Our target was a DUF4348 domain-containing protein from Chitinophaga, possibly just one domain of it. The site was a patch of hydrophobic strand residues bordered by charged loops, and the binder was a nanobody, numbered here sequentially along its chain. Every structure and outcome that follows was a computational prediction, and none came from an assay.

The target sequence: MSRKRNRRVLLIFALLFYFFKSVGQQYSCCDREIKPFIEAFREAESGEMDYTDTFKKSIRLIFEKEFDDSIMVMLDDSIIYNSMIITNKPYAPRAKFIDVDYSMKKDTPYLVIKRADGKCIWFYLIPGHRVAYINYFKDPGVWMVELSNIHRQYI

The starting nanobody: QVQLVQSGGGLVQAGGSLRLSCAASVRLSRIVLMGWYRQAPGKQRELVADISSDGSTDYADSGKGRFTISRDNAKNTVYLQMNRLKPEDTAVYYCHALAFRSKDPLAWGQGTQVTVSS

Folding the sequences together gives this model.
């Protein structure tokens, strides 16, 4: 039983890896593909919320501090957000939340997040990883995305 | 905060080779991007090379074809192999890292001098 379960889990990861590689080669963002960090599933700690629910087809995008940028978000080929995000000013929230509902999707969808200067990142949505922590660092010009099952607190 | 400890560097004749090392205080799986900048006297700090978490690399034109960046996950270390060195490569080389889940995600090493004599 343990051996059969391990082989099934390994097969699922291998199929996901192959699938991601194939689609990733078809979708070319501006410069360099930097893959998101996928946090291992964990239990919520004090002040955190568990967002795991693998049946819920939604994800919260959390644009953390240091944004003052025109940002476009696409779900597959559809633009779902295209406006300014400001998180680097005293009068602005310290994070911008964008909730994406993908309950209408039959397949595994992907998101593309793009700046006005063309710098972008893309990633597949993963059941149970329903929070994405999103940062952009102008020097050296890279996106940083972490996929998590845990919503950290924001005041 | 991630700490970066550099080693390597020194004086070498033109045409020679050096290997720079940078060890991180966290596993490289937590590092988005790690690499080197350099700064020559009177010049601005410039990118030399970096390597991302998935192993993809980027090189500045000045070192392309001569420099190779690589990583050893078991040692939490990134290496810059510099071949066919020129006097123009003389600079202080700074290791740099961008880390996930860090209060201050940007980290810099202490710097190491590379001097290429004619």
């Amino acid at each position: 039983m343990s051996r059969k379960r391990n082989r099934r889990v390994l097969l699922i990861f291998a199929l996901l890896f192959y699938f991601f590689k194939s689609v990733g080669q078809q979708y070319s963002c501006c410069d360099r593909e930097i893959k998101p960090f996928i946090e291992a599933f964990r239990e919520a700690e004090s002040g955190e919320m568990d967002y795991t629910d693998t049946f819920k087809k939604s994800i919260r995008l959390i644009f953390e501090k240091e944004f003052d940028d025109s940002i476009m978000v696409m779900l597959d080929d559809s633009i779902i957000y295209n406006s300014m995000i400001i998180t680097n000013k005293p009068y602005a929230p310290r994070a911008k939340f964008i909730d994406v509902d993908y309950s209408m999707k039959k397949d595994t969808p992907y998101l593309v997040i793009k700046r006005a200067d063309g710098k972008c990142i893309w990633f597949y949505l993963i059941p149970g990883h329903r929070v994405a922590y999103i940062n952009y660092f102008k020097d050296p010009g890279v996106w940083m995305v972490e996929l998590s099952n845990i919503h950290r607190q924001y005041i | 905060q991630v700490q970066l400890v550099q080693s390597g560097g020194g004086l070498v004749q033109a045409g020679g080779s050096l290997r720079l090392s940078c060890a991180a205080s966290v596993r490289l799986s937590r590092i988005v991007l790690m690499g080197w900048y350099r700064q020559a006297p009177g010049k601005q700090r410039e990118l030399v090379a970096d390597i991302s978490s998935d192993g993809s690399t980027d090189y500045a034109d000045s070192g392309k074809g001569r420099f190779t960046i690589s990583r050893d996950n078991a040692k939490n270390t990134v290496y810059l192999q510099m071949n066919r060195l020129k006097p123009e490569d003389t600079a202080v080389y700074y290791c740099h890292a961008l880390a996930f889940r860090s209060k201050d995600p940007l980290a810099w090493g202490q710097g190491t001098q590379v001097t290429v004599s004619s």

At the outset, the binder's CDR3 lay across the target's F37, F137, M144 and E146. In CDR1, V32 touched target M144 and L33 touched target P140, while D50 in CDR2 formed a salt bridge with target R32.

We began in CDR3. Judged against the start, R101→L conferred improved predicted binding. The arginine had formed salt bridges with target E39 and E146, but it also sat near the like charges of R42 and R152. Leucine packed against target F37 and E39, and its backbone hydrogen-bonded to E146. Nonpolar packing apparently served better than charge in these mixed surroundings, and L101 was carried forward.

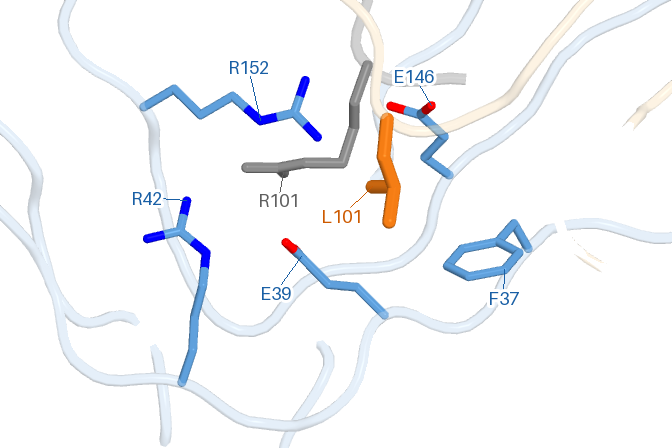
R101→L near target F37, E39, R42, E146 and R152, with the old side chain gray, the new one orange and the target's residues blue. Throughout, dashed lines are the polar contacts of just the one model drawn; the discussion ignores those that don't recur across predictions.

As a result of L101→K, predicted affinity fell sharply. Lysine restored the salt bridges to target E39 and E146 but gave up the packing on F37 and the backbone hydrogen bond. Exposed ion pairs compete with water, which may explain why they were a poor trade.

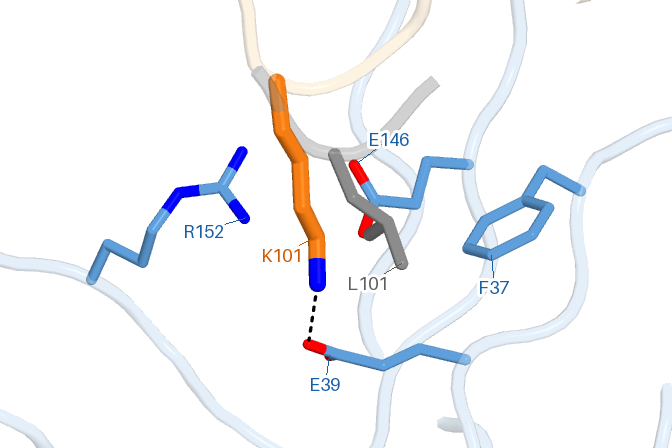
L101→K beside target F37, E39, E146 and R152.

Variant P105→M/L106→F brought a large predicted loss. In CDR3, the proline had rested on target F137 and M144, and the leucine had grazed F137. The variant could not be placed with confidence, so its contacts offered no explanation.

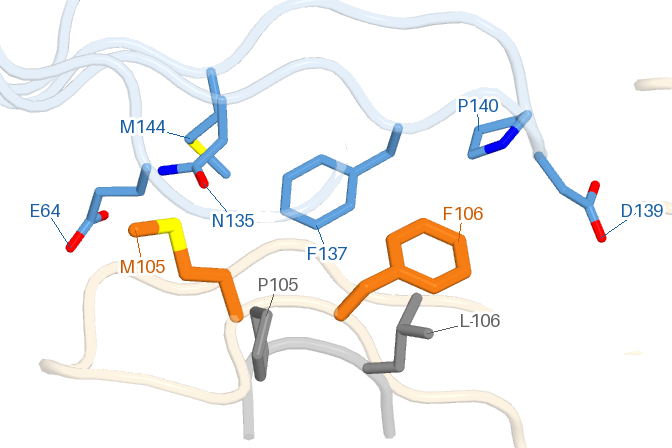
P105→M/L106→F near target F137, D139, P140 and M144.

V32→F/F100→L was evaluated next, and the prediction was favorable. Valine had touched only target M144, whereas phenylalanine also reached I34 and F37. The smaller leucine at 100 kept target F37 and E146 but released M144. The pose shifted, and framework R45 gained a salt bridge to target D139. Moving the ring from CDR3 to CDR1 may have covered the hydrophobic patch better, and both replacements entered the running best.

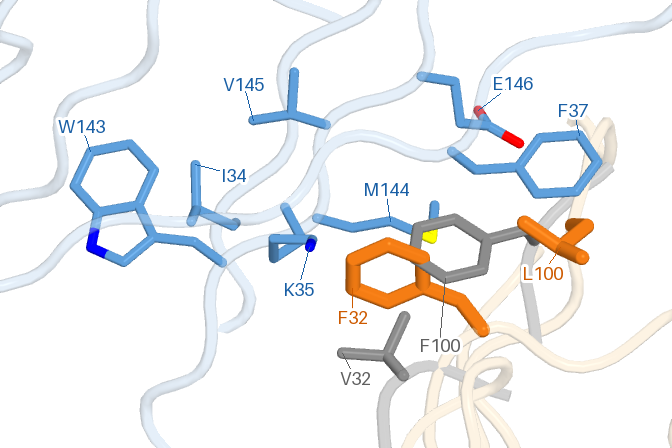
V32→F/F100→L against target I34, F37, M144 and E146.

With F32→M, predicted binding went down steeply. Methionine touched the same target residues, I34, F37 and M144, so those contacts alone did not explain it. Elsewhere, binder L33 lost target V142 and L101 lost target F37. Perhaps a rigid ring seated the loops better than a flexible chain.

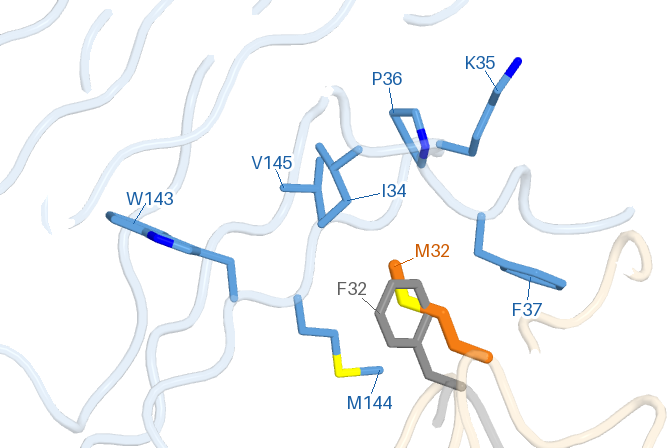
F32→M among target I34, F37, W143 and M144.

The L100→F variant was predicted to be a weaker binder than the running best. The restored ring added target M144 to its contacts with F37 and E146, but binder F32 lost target F37, and framework Y37 lost a hydrogen bond to the backbone of target P140. This isolated leucine's advantage with F32 present, possibly because two rings competed for one patch.

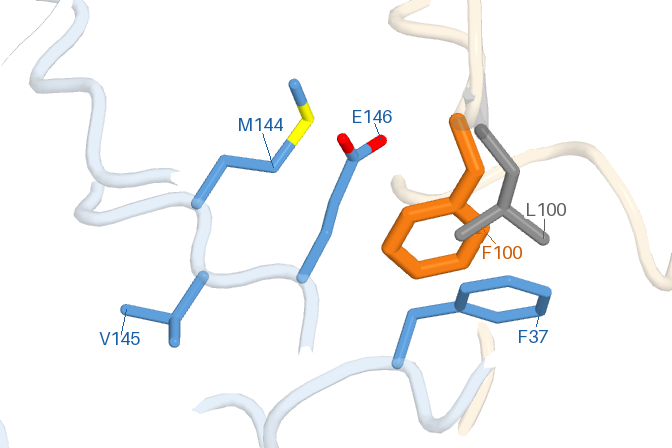
L100→F beside target F37, M144 and E146.

Judged against the running best, L100→W/L101→I conferred greatly diminished predicted binding. Both leucines had packed on target F37, and no reliable pose emerged without them. Tryptophan's bulk or isoleucine's branching could have been responsible, but the two were not separated.

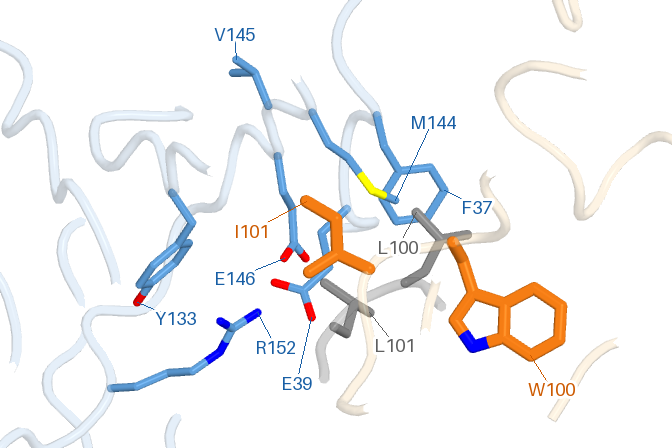
L100→W/L101→I near target F37, E39, M144 and E146.

Following F32→I/S102→Y, computed affinity decreased greatly. The variant removed the ring lying on target I34, F37 and M144, and enlarged a CDR3 serine that had only brushed target R152. The pose was too uncertain to show which mattered.

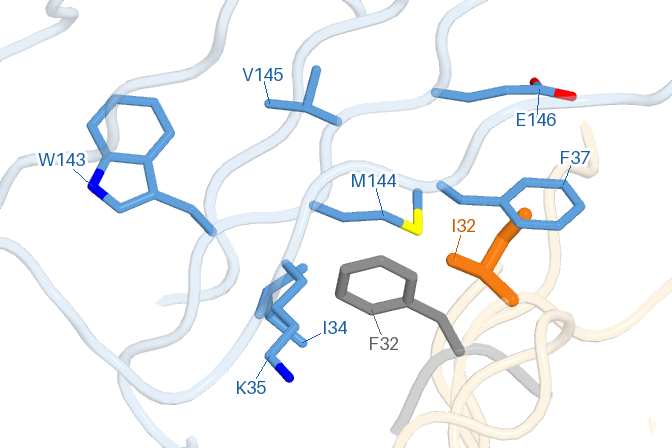
F32→I near target I34, F37 and M144.

Variant L100→R gave a large loss in predicted affinity. Arginine still touched target F37 and turned the packing against E146 into a salt bridge. The likely cost was holding a charge at the edge of a hydrophobic patch.

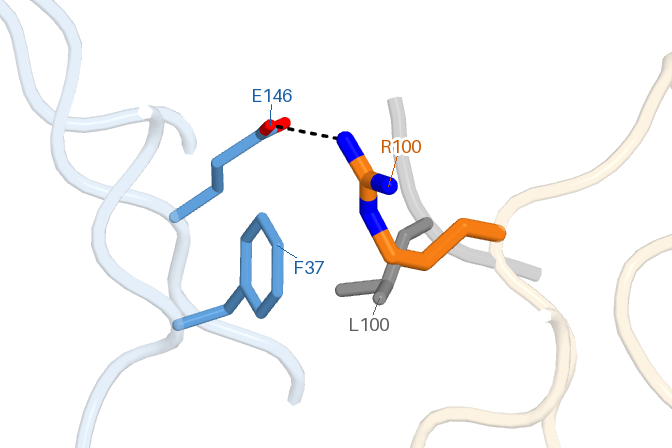
L100→R with target F37 and E146.

For D58→N/L98→I, the computed call was favorable. In CDR2, the aspartate had made no stable contact, whereas neutral asparagine packed against target R32. In CDR3, isoleucine kept target F137 and M144 but let go of V142. Elsewhere, binder L33 regained target P140 and K103 packed on target R152, while F32 lost target F37. The gain may have reflected a small resettling of the interface. Neither replacement could be credited alone, and both were carried forward.

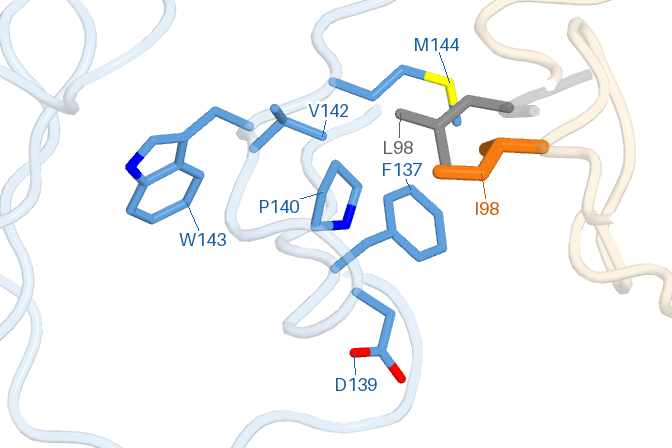
L98→I beside target F137, V142 and M144.

With L33→F/S102→R, modelled binding went far down. Phenylalanine extended the leucine's contact with target P140 to I34 and V142. Arginine, replacing a barely engaged serine, formed salt bridges with target E64 and E146 but lay against the like-charged R152. Binder L101 also lost target F37. Repulsion or displaced packing may have outweighed the added contacts.

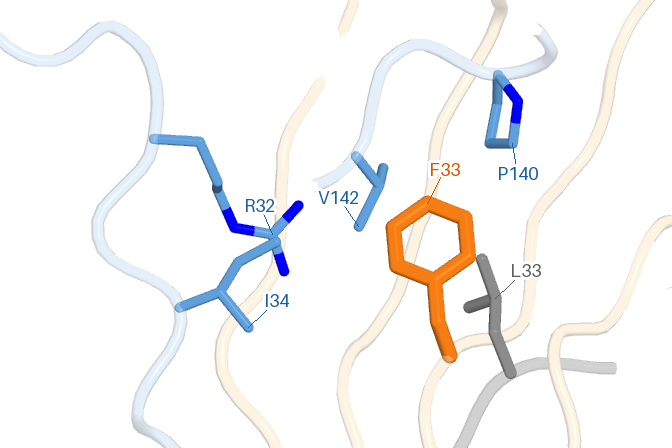
L33→F near target I34, P140 and V142.

The L33→T/L101→I variant was a far weaker predicted binder than the running best. Threonine lost hold of target P140. Isoleucine only skimmed E39, E146 and R152, without the leucine's packing on target F37 or its backbone hydrogen bond. The pose shifted too, suggesting that one or both leucines had helped anchor it.

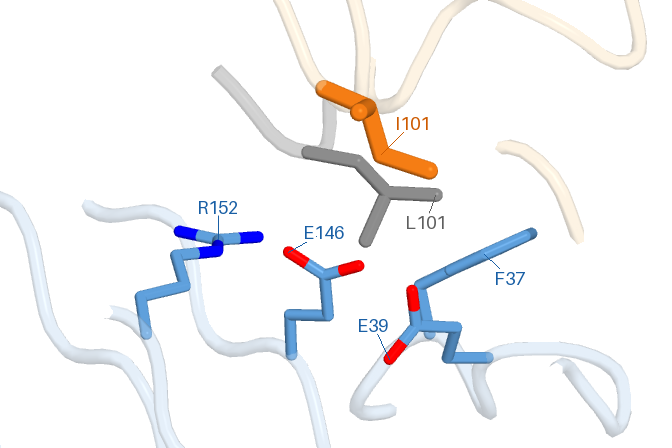
L101→I near target F37, E39, E146 and R152.

Against the running best, L33→Y/N58→E conferred diminished predicted binding. Tyrosine still packed on target P140, but glutamate lost the asparagine's contact with target R32. Like the original aspartate, it found no lasting partner despite the opposite charge, though the tyrosine may have shared the blame.

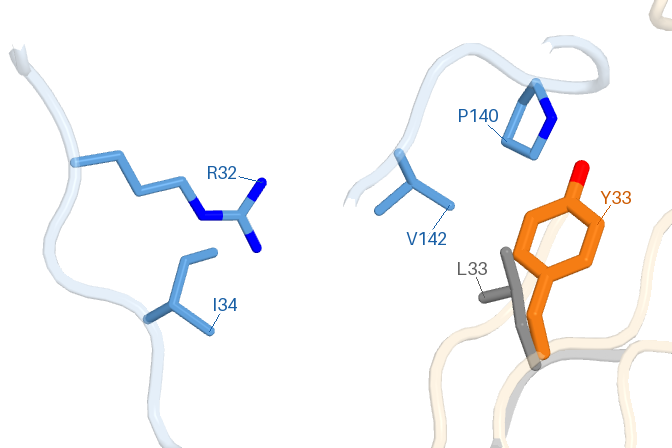
L33→Y beside target R32, I34, P140 and V142.

As a result of L33→Y/K103→D, expected affinity dropped a long way. This time the tyrosine left target P140 for I34 and V142. In CDR3, the lysine had packed on target R152 and hydrogen-bonded to the backbone of Q153, while aspartate merely grazed K65. The steeper fall hinted that the lysine's reach mattered, although position 58 also differed between the two tyrosine variants.

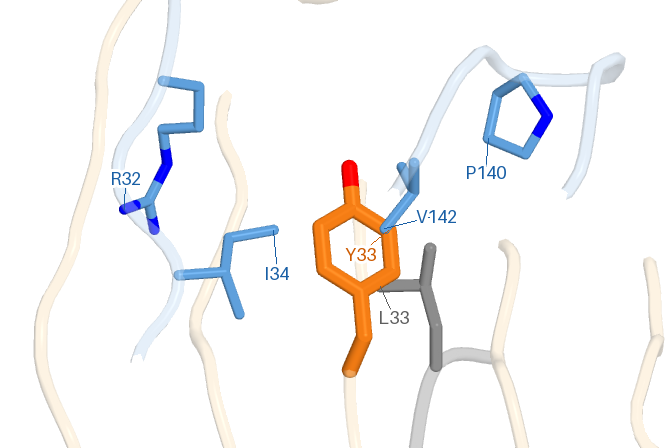
L33→Y with target I34, P140 and V142.

Variant L33→D/S52→T came out as a large predicted loss. Aspartate hardly touched target P140 and V142, a nonpolar surface with little to offer a charge. In CDR2, threonine lost the serine's faint contact with target I34, and binder N58 came away from target R32. Either replacement could have contributed.

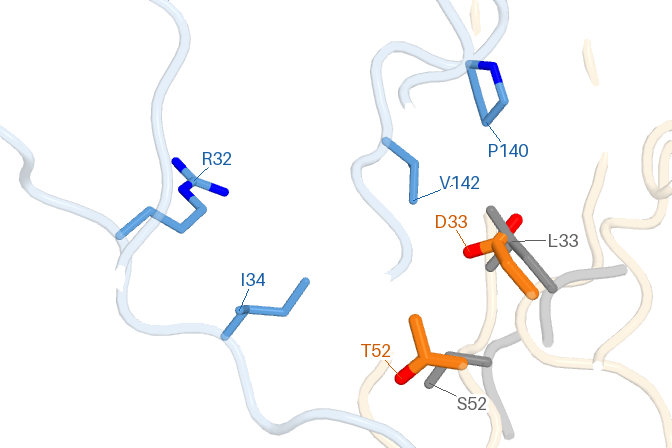
L33→D/S52→T near target R32, I34, P140 and V142.

L100→V/L101→P was evaluated, and the predicted effect was unfavorable. Valine kept target F37 and exchanged E146 for M144. Proline, which has no backbone NH to donate, lost the hydrogen bond to E146 and made no stable contact. The pose shifted, and binder K103 left target R152, so the loop had probably lost some of its fit.

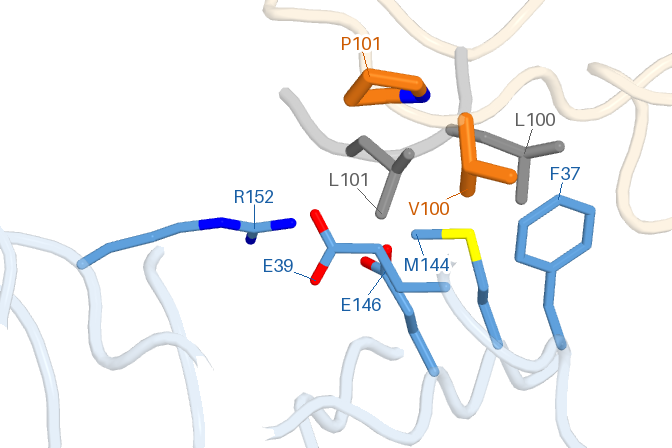
L100→V/L101→P near target F37, E39, M144 and E146.

The best design overall therefore carried V32→F/D58→N/L98→I/F100→L/R101→L. It was predicted to bind far better than the start, and its modelled interface was confident.

Its sequence: QVQLVQSGGGLVQAGGSLRLSCAASVRLSRIFLMGWYRQAPGKQRELVADISSDGSTNYADSGKGRFTISRDNAKNTVYLQMNRLKPEDTAVYYCHAIALLSKDPLAWGQGTQVTVSS

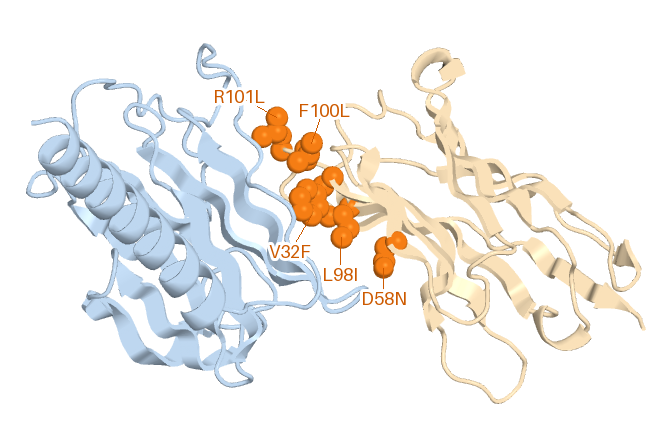
The whole final complex, with the target pale blue, the binder pale orange and the side chains that differ from the start as orange spheres.

So what did this target want? The predictions favored a hydrophobic center of the right shape. That meant phenylalanine at binder position 32, over target I34 and M144, and leucines at 100 and 101 against target F37, with the backbone of 101 bonded to E146. Binder I98, P105 and L106 covered target F137, and L33 sat on target P140, although none of these was tested alone.

Around that center, the favored design kept polar partners. Binder D50 and N58 met target R32, R45 paired with target D139, D104 paired with target K65, and K103 reached target R152 and Q153.

The predictions argued against positive charge at 100 or 101 even when it made salt bridges, against a second ring at 100, and against replacing F32 with methionine. More tentatively, they disfavored aromatic or polar residues at 33, large ones at 102, and acids at 58 or 103. On this surface, added contacts were a poor guide, and the predictions favored well-fitted nonpolar side chains in the middle with the charges left at the rim.